# Tuning an antibody against an Arf-GAP domain

The starting design is an antibody Fv that meets its target, a eukaryotic Arf-GAP domain-containing protein, with loops from both chains. All structures and binding outcomes here are computed predictions, not assay measurements.

Target sequence: MDPLKQQLFELQKREDNKLCFDCGAHHPQWASVTHGIFFCLECSGVHRSLGVHLTFVRSVTMDKWSEDQVKRMQLGGMVRCHM

Starting design: VH: EVQLVESGPGLVQPSQSLSITCTVSGFSLTTSNIHWVRQSPGKGLEWLGVIYRSGDPRYNAAFISRLSITKDNSKSQVFFKMNSLQPNDTAVYYCDRMNYILSYESYWGQGTLVTVSA VL: DVLMTQSPLSLPVSLGDQASISCRSSQTLEEVFLILGSEWYLQKPGQSPKLLIYKLSKRYYGVPDRFSGSGSGTDFTLKISRVEAEDLGVYYCFQRLRGSSTFGGGTKLEIK

Modelled complex:
């Protein structure tokens, strides 16, 4: 398994990441790299419609991830401080 | 059609617990999040918490120590419990299906008045 | 926690006036969350609150185009271009954020 993908899978196991950030759907497989949050397919579409300058969307499983992108997910955004 | 109906006790004695049941119809609790909001003369509208379609709750930090929200999807019911009520908890309590990122619909219950005697 | 400070608390107007109501959050929000989570509600006497504006600037079904919403940083604003009698009541801003949603304190729009 790709080491970067393994790190993402471990992040998804955290309690704060088990549910879609926006709607609470189980097992979110999409992410905003910009904000370090996970969301479902449907909510990812809403984020994509806003533009990459506001929220940069990647599929956890279908896209390639760089080390910097994984680090952004690990650090999380201000939203983790509010949870 | 979409409805939410709150059913509560009306009157509660100080230090006792409040239990309110929200019964929904016209939609499924497995596809919707349900929020709880109260309204008092002194504070207007206060958001209390949400139960997500997943069954996971989130609470306003000011209430987290005494608030529990659960549900039964098969009965279309959401259960609100708040402990240690005091007179300033007197309010109209609403359950609602608030608008959010994927929904263009906003539906509120009629509210139920809860009075905490002095 | 994020606090929402709404101003003014009371806004007396004559019919036909422009009205402006603002909310300020205690913390700066990233623009994506300001857009996705900012809402305005109107409550008339004896009624449940009704949604007017969602996603910062989008009008809910049936809301006339004299209502508009905007914002940046810590602030978002509701404007009514020409107040009509049906617009009177108490306005609440709301900031939706996972597990940390907050209403403002309310603004009573009333006739002078």
């Amino acid at each position: 398994m790709d080491p970067l993908k393994q790190q993402l899978f471990e992040l998804q196991k955290r309690e704060d990441n088990k549910l879609c950030f926006d709607c609470g759907a189980h097992h979110p497989q999409w992410a905003s790299v910009t904000h370090g949050i996970f969301f479902c397919l449907e909510c990812s579409g809403v984020h994509r419609s806003l533009g990459v300058h506001l929220t940069f969307v990647r599929s956890v499983t279908m896209d390639k991830w760089s080390e910097d992108q994984v680090k952004r997910m690990q650090l999380g955004g201000m939203v983790r401080c509010h949870m | 059609e979409v409805q939410l109906v709150e059913s509560g006790p009306g009157l509660v004695q100080p230090s006792q617990s409040l239990s309110i049941t929200c019964t929904v119809s016209g939609f499924s609790l497995t596809t919707s999040n349900i929020h709880w909001v109260r309204q008092s003369p002194g504070k207007g509208l206060e958001w209390l918490g949400v139960i997500y379609r997943s069954g996971d709750p989130r609470y306003n930090a000011a209430f987290i120590s005494r608030l529990s929200i659960t549900k039964d999807n098969s009965k279309s019911q959401v259960f609100f419990k708040m402990n240690s009520l005091q007179p300033n908890d007197t309010a109209v309590y609403y359950c609602d299906r608030m608008n959010y990122i994927l929904s263009y619909e906003s539906y509120w219950g009629q509210g139920t008045l809860v009075t905490v005697s002095a | 926690d994020v606090l929402m400070t709404q101003s003014p608390l009371s806004l007396p107007v004559s019919l036909g006036d422009q009205a402006s109501i603002s909310c300020r959050s205690s913390q700066t929000l990233e623009e994506v969350f300001l857009i996705l989570g900012s809402e305005w509600y109107l409550q008339k006497p004896g009624q449940s609150p009704k949604l007017l504006i969602y996603k910062l600037s989008k009008r809910y079904y049936g809301v006339p185009d004299r209502f508009s919403g905007s914002g940046s940083g810590t602030d978002f604003t509701l404007k009514i271009s020409r107040v009509e009698a049906e617009d009177l009541g108490v306005y609440y801003c709301f900031q939706r954020l996972r597990g940390s949603s907050t209403f403002g304190g309310g603004t009573k729009l009333e006739i002078k």

Numbering is sequential along each chain. Antibody residues are marked heavy or light, and unmarked residues belong to the target.

Heavy CDR-H1 and CDR-H2 lie along the target loop around C23 to H26, while heavy I101 and L102 in CDR-H3 reach the helix carrying C43. Light CDR-L1 covers a largely nonpolar surface including F21, H35, I37 and L50. Each trial alters the best design so far, called the parent sequence.

## Light L97V and S100P

Is this variant predicted to strengthen or weaken binding? To weaken it greatly.

In CDR-L3, light L97 grazes F21 and light S100 has no stable contact. The valine instead brushes R80, and the proline H82 and M83. The pose shifts, and heavy S54 leaves L19 and H26. Proline restricts the backbone, so a reshaped loop may be responsible.

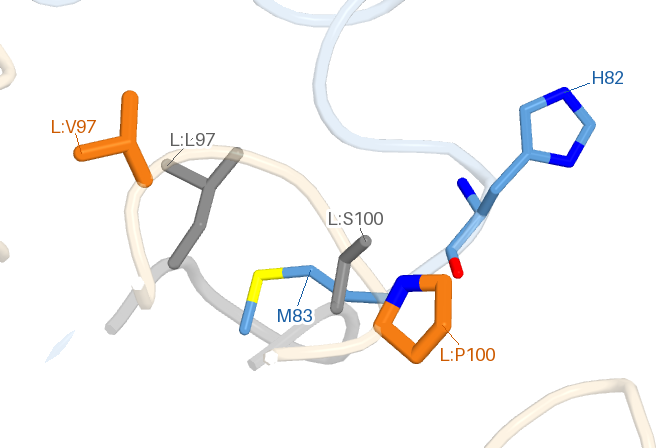
Light L97V and S100P near H82 and M83, with the old binder laid onto the new pose, old side chains gray, new ones orange and target residues blue. Only one of the repeated predictions is pictured each time, with dashes for its possible hydrogen bonds; the text goes by what most predictions agree on, which may be fewer bonds.

## Light E30P and R98G

How do these replacements alter predicted recognition? It improves, and this becomes the parent sequence.

Proline keeps the glutamate's contact with H35 and may stiffen CDR-L1. Light R98 hydrogen-bonds to the D16 backbone and lies against F21 and M83, whereas glycine only grazes F21. Heavy D56 gains a hydrogen bond to H26. Shedding a bulky side chain may let the antibody settle, though either replacement could supply the gain.

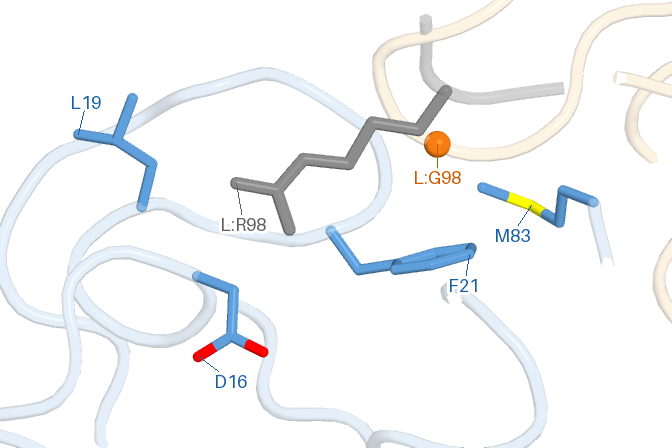
Light R98G beside D16, L19, F21 and M83.

## Light P30I and F33L

Is this variant predicted to outperform the parent sequence? No, it falls far short.

Light P30 rests on H35, and the light F33 ring spans F21, H35 and I37. The variant has no reliable pose, so its contacts are unknown. Losing proline's rigidity or the broad aromatic face could undermine CDR-L1.

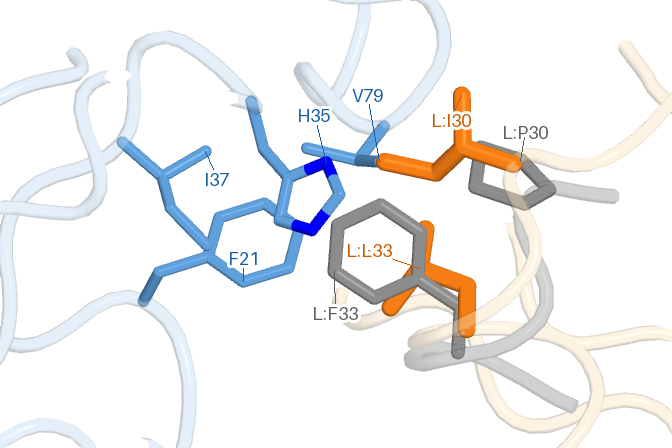
Light F33L and P30I with F21, H35, I37 and V79.

## Light E31L and V32Q

With these replacements, would the antibody be expected to hold on more firmly? No, much less firmly.

In the parent sequence, light E31 contacts L54, and light V32 sits against H35 and T55. The variant adopts another pose, with leucine skimming L75, G76 and M78 and glutamine hydrogen-bonding to D16 and N17. A polar amide may be a poor substitute for the compact, nonpolar valine.

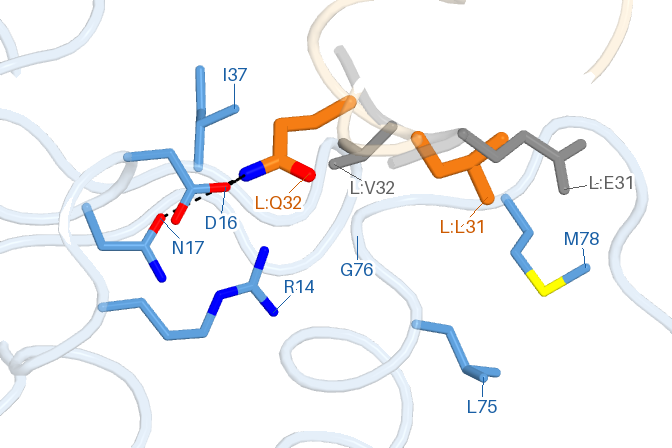
Light V32Q and E31L near D16, N17, I37 and G76, with the old binder laid onto the new pose.

## Heavy L102F, light F33W and light L36E

What happens to predicted binding here? It drops steeply.

Heavy L102 normally meets E42 and C43, light F33 covers the F21 patch, and light L36 leans on H47 and L50. No dependable pose emerges for the variant. Larger rings could crowd their sites, and glutamate puts charge beside nonpolar L50, but these effects cannot be separated.

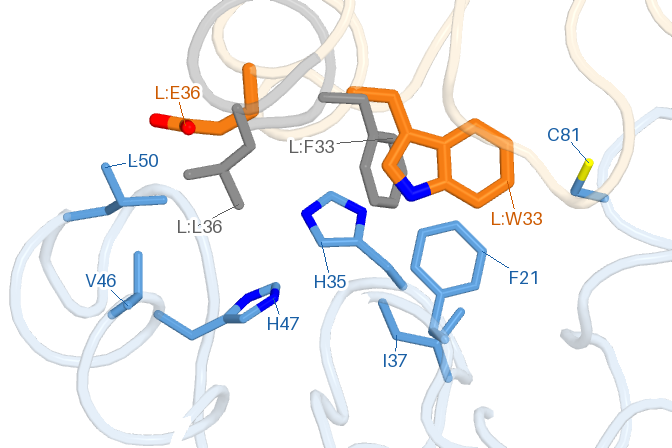
Light F33W and L36E with F21, H35, I37, H47 and L50.

## Heavy I101K and light V32Y

Should this pair strengthen or weaken binding? The prediction is a large weakening.

Lysine trades isoleucine's packing against D22, C43 and V46 for a salt bridge with E42. Tyrosine leaves T55 and reaches I37 and H47, while light F33 loses H35 and I37. The new ring appears to displace its neighbour, and the salt bridge does not rescue the variant.

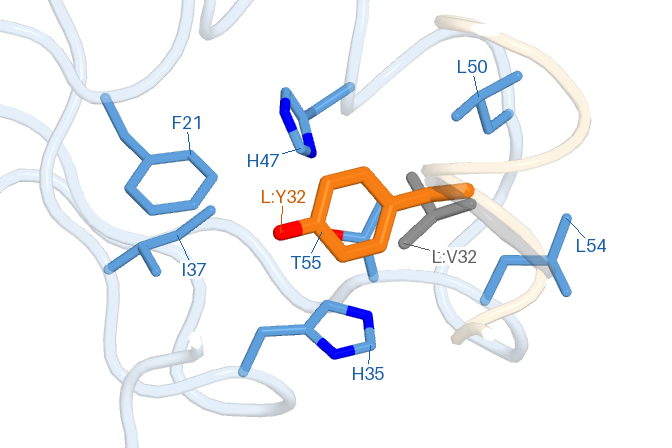
Light V32Y among H35, I37, H47 and T55.

## Light P30R and F33Y

How does modelled recognition respond? It worsens.

Arginine adds hydrogen bonds to H35 and the backbones of T34, R80 and C81. Tyrosine keeps F21 and I37 and bonds to D22 and H47. However, light L36 loses H47 and heavy D56 loses its bond to H26. Burying polar groups costs them their water, which the new bonds may not repay.

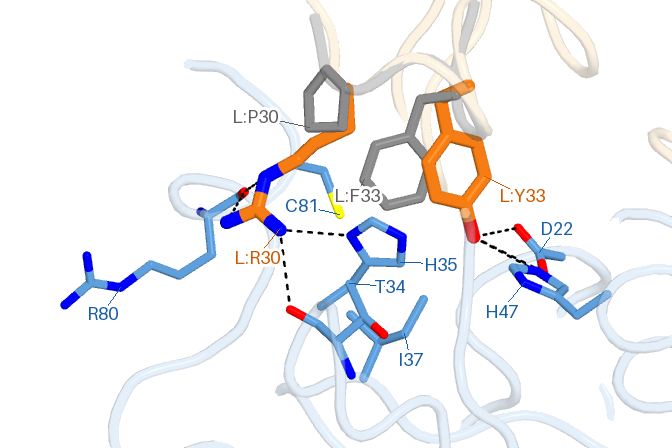
Light F33Y and P30R with D22, T34, H35, H47, R80 and C81.

## Light Q27H and L36M

Does this variant beat the parent sequence in predicted binding? No, it does far worse.

Light Q27 hydrogen-bonds to the H82 backbone, but histidine only brushes that residue. Methionine retains leucine's contacts with H47 and L50, although it is more flexible. The bond from heavy D56 to H26 also disappears, so lost hydrogen bonds may explain part of the decline.

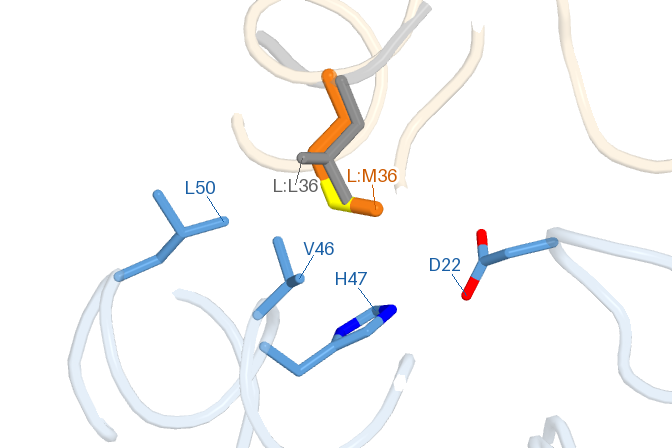
Light L36M beside D22, V46, H47 and L50.

## Light L36I and S100T

Would these replacements give a firmer predicted hold? No, a looser one.

Isoleucine only skims D22, H47 and L50, whereas leucine sits against the latter two. Threonine loses serine's faint contact with M83. Isoleucine branches closer to the backbone than leucine, which may leave it poorly shaped for this helix.

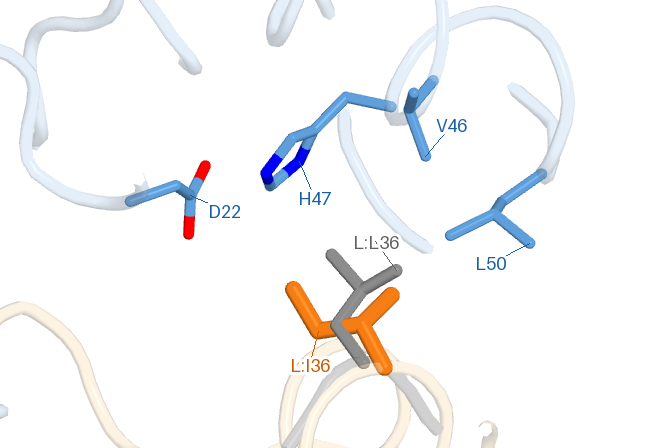
Light L36I near D22, V46, H47 and L50.

## Light L29I and S101N

What happens to binding in this variant? It is predicted to rise, and both replacements enter the parent sequence.

Neither position holds a lasting target contact before or after, although light F33 gains H47. The contacts do not really explain the gain, which may come indirectly from loop shape.

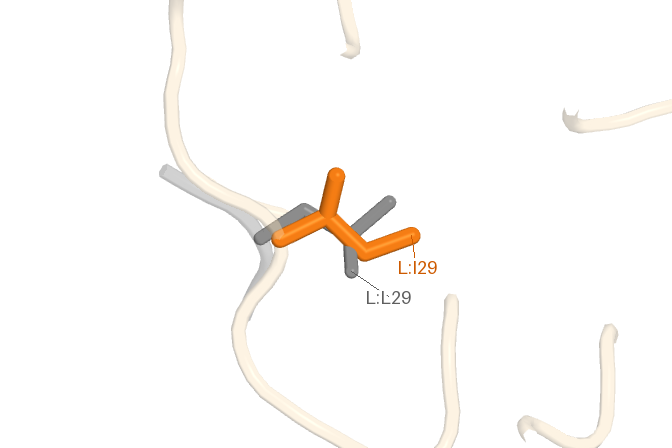
Light L29I, with no target residue close enough to draw.

## Heavy Y52W and R58K

Is binding predicted to strengthen or weaken? Neither; it stays about the same, and the parent sequence is retained.

In CDR-H2, tryptophan covers L19, C23 and G24 just as tyrosine does, suggesting that either ring serves. Lysine gives up arginine's marginal contacts with E15 and L19. Heavy D56 packs against H26, while heavy N33 loses its bond to the C23 backbone.

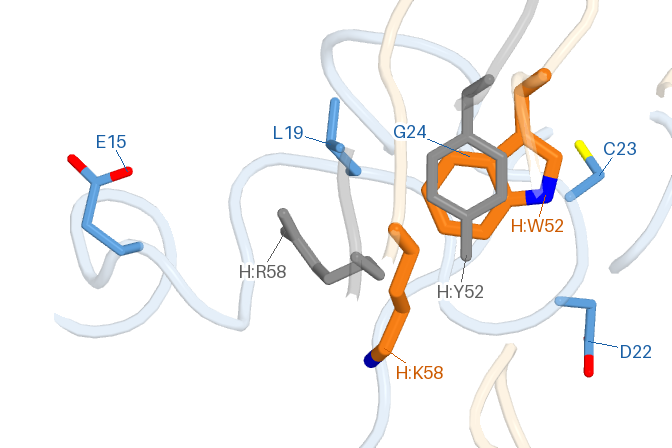
Heavy Y52W and R58K with E15, L19, C23 and G24.

## Light L36I and G98A

How does this pair affect predicted recognition? It gets worse.

Alanine meets F21 more fully than glycine. Isoleucine, however, exchanges leucine's packing against V46 and L50 for glancing contacts. Both variants carrying light L36I decline, which points toward that replacement without isolating it.

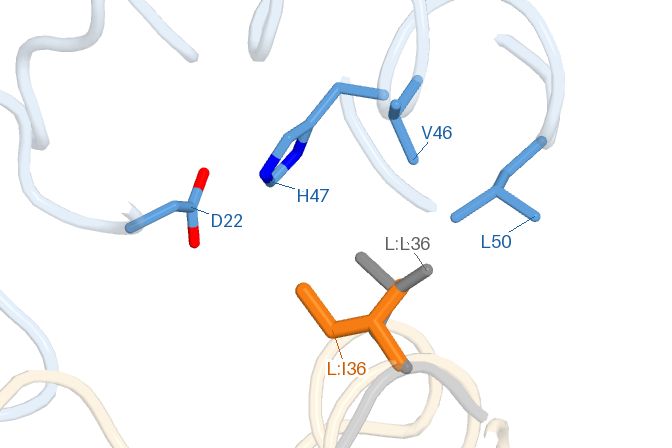
Light L36I beside D22, V46, H47 and L50.

## Heavy I101V and S106D

Is this variant expected to outperform the parent sequence? No, it is on par and is not carried forward.

Valine keeps D22 and C43 but loses V46, and heavy position 106 has no stable contact in either form. The site seems to tolerate a slightly smaller branched side chain.

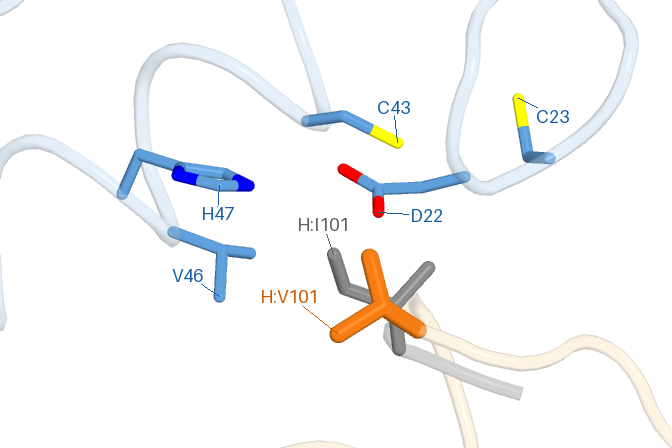
Heavy I101V against D22, C43 and V46.

## Heavy S54Q, heavy I101V and light G99I

Would the modelled antibody hold on more firmly with these? Yes, and this becomes the parent sequence.

Glutamine keeps serine's contact with H26 and adds a hydrogen bond to its backbone. Valine here retains D22, C43 and V46. Where glycine grazes F21, isoleucine lies against M83, a good nonpolar match. Heavy R58 also gains a salt bridge with E15. Since valine appeared in a neutral pair, the other replacements are likelier contributors.

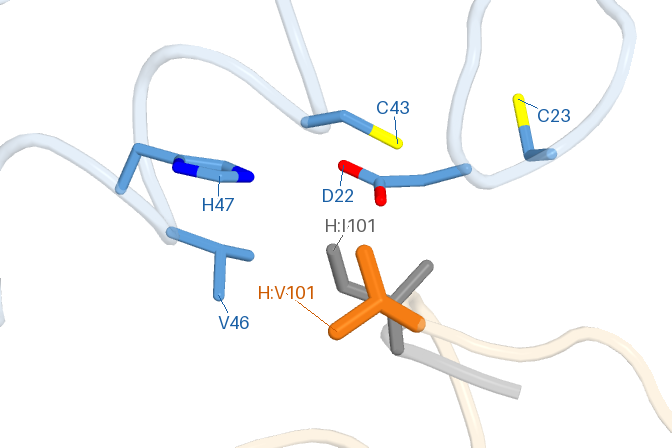
Heavy I101V with D22, C23, C43, V46 and H47.

## Heavy Q54Y, heavy Y100H and light P30L

What becomes of predicted binding? It falls sharply.

Tyrosine spreads over G24, A25 and H26 but lacks glutamine's backbone bond. Histidine contacts C23 more fully than heavy Y100 does, while heavy L102 loses that residue. Leucine still meets H35, without proline's rigidity. The added packing apparently fails to offset these losses.

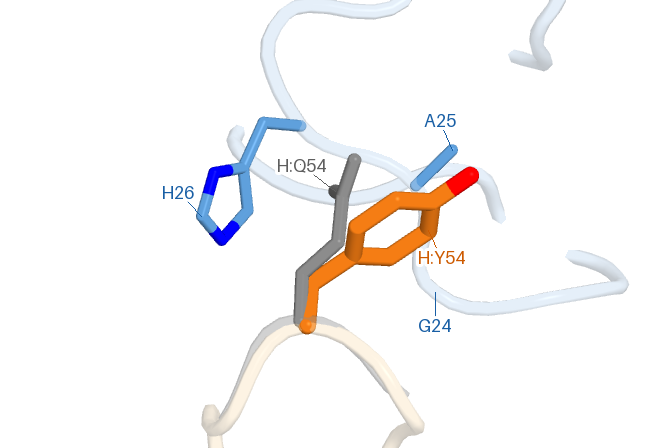
Heavy Q54Y over G24, A25 and H26.

## Heavy Y52R and light V32I

Is this pair predicted to strengthen or weaken binding? To weaken it severely.

Arginine gives up tyrosine's contact with L19 and bonds to the backbones of C20 and F21. Meanwhile heavy N33, Q54 and D56 lose their hydrogen bonds to C23 and H26. Isoleucine keeps valine's contacts and adds H47 and L50. The disturbed heavy-chain network is a plausible cause, though light-chain crowding is also possible.

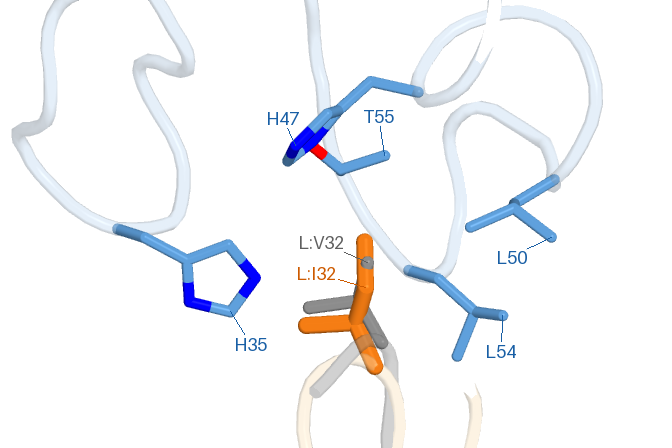
Light V32I among H35, H47, L50 and T55.

## Heavy Y52R, light V32Y and light S100W

How does computed recognition change? It becomes far worse.

Arginine again bonds to C20 and F21, and the same heavy-chain hydrogen bonds vanish, although heavy Q54 finds another to H26. Tyrosine swaps T55 for I37 and H47, and tryptophan rests on M83, which serine only brushes. The repeated pattern casts suspicion on heavy Y52R, but every variant replacing light V32 also fares much worse.

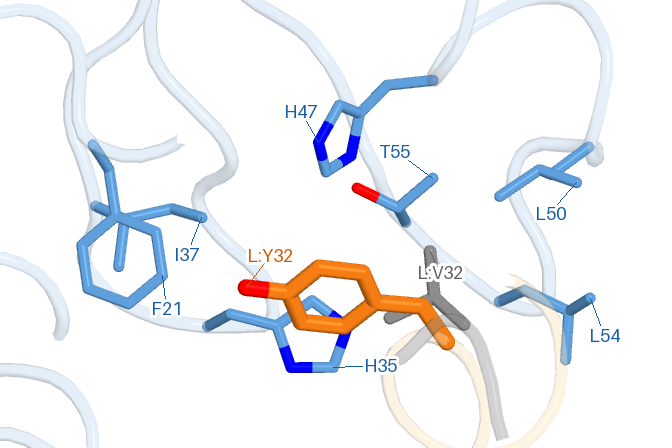
Light V32Y with F21, H35, I37, H47 and T55.

## The resulting design

The best design carries heavy S54Q and I101V with light L29I, E30P, R98G, G99I and S101N. It has a confidently modelled interface and is predicted to bind far better than the start.

Final design: VH: EVQLVESGPGLVQPSQSLSITCTVSGFSLTTSNIHWVRQSPGKGLEWLGVIYRQGDPRYNAAFISRLSITKDNSKSQVFFKMNSLQPNDTAVYYCDRMNYVLSYESYWGQGTLVTVSA VL: DVLMTQSPLSLPVSLGDQASISCRSSQTIPEVFLILGSEWYLQKPGQSPKLLIYKLSKRYYGVPDRFSGSGSGTDFTLKISRVEAEDLGVYYCFQRLGISNTFGGGTKLEIK

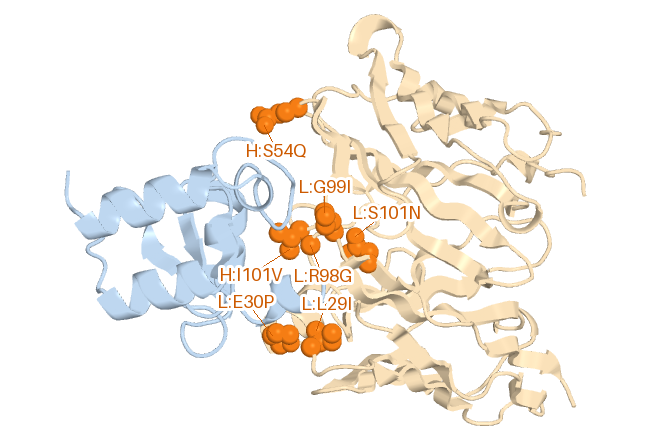
The whole final complex, with the target pale blue, the binder pale orange and side chains that differ from the start as orange spheres.

## What this target wants

The predictions favor closely fitted nonpolar side chains in light CDR-L1: P30 on H35, V32 between H35 and T55, F33 across F21 and I37, and L36 on the V46 to L50 helix. In CDR-L3, they favor light G98 alongside light I99, which covers M83. Light Q27 bonds to H82 at the edge.

On the heavy chain, they favor an aromatic ring at position 52, valine or isoleucine at 101, and leucine at 102. Polar partners surround these: heavy N33 for the C23 backbone, heavy Q54 and D56 for H26, and heavy R58 for E15.

Because replacements are tested in groups, individual blame remains uncertain. Still, the predictions argue against replacing light P30, V32, F33 or L36, and against positive charge at heavy 52 or 101. New hydrogen bonds or salt bridges tend not to help when existing packing is sacrificed to make them.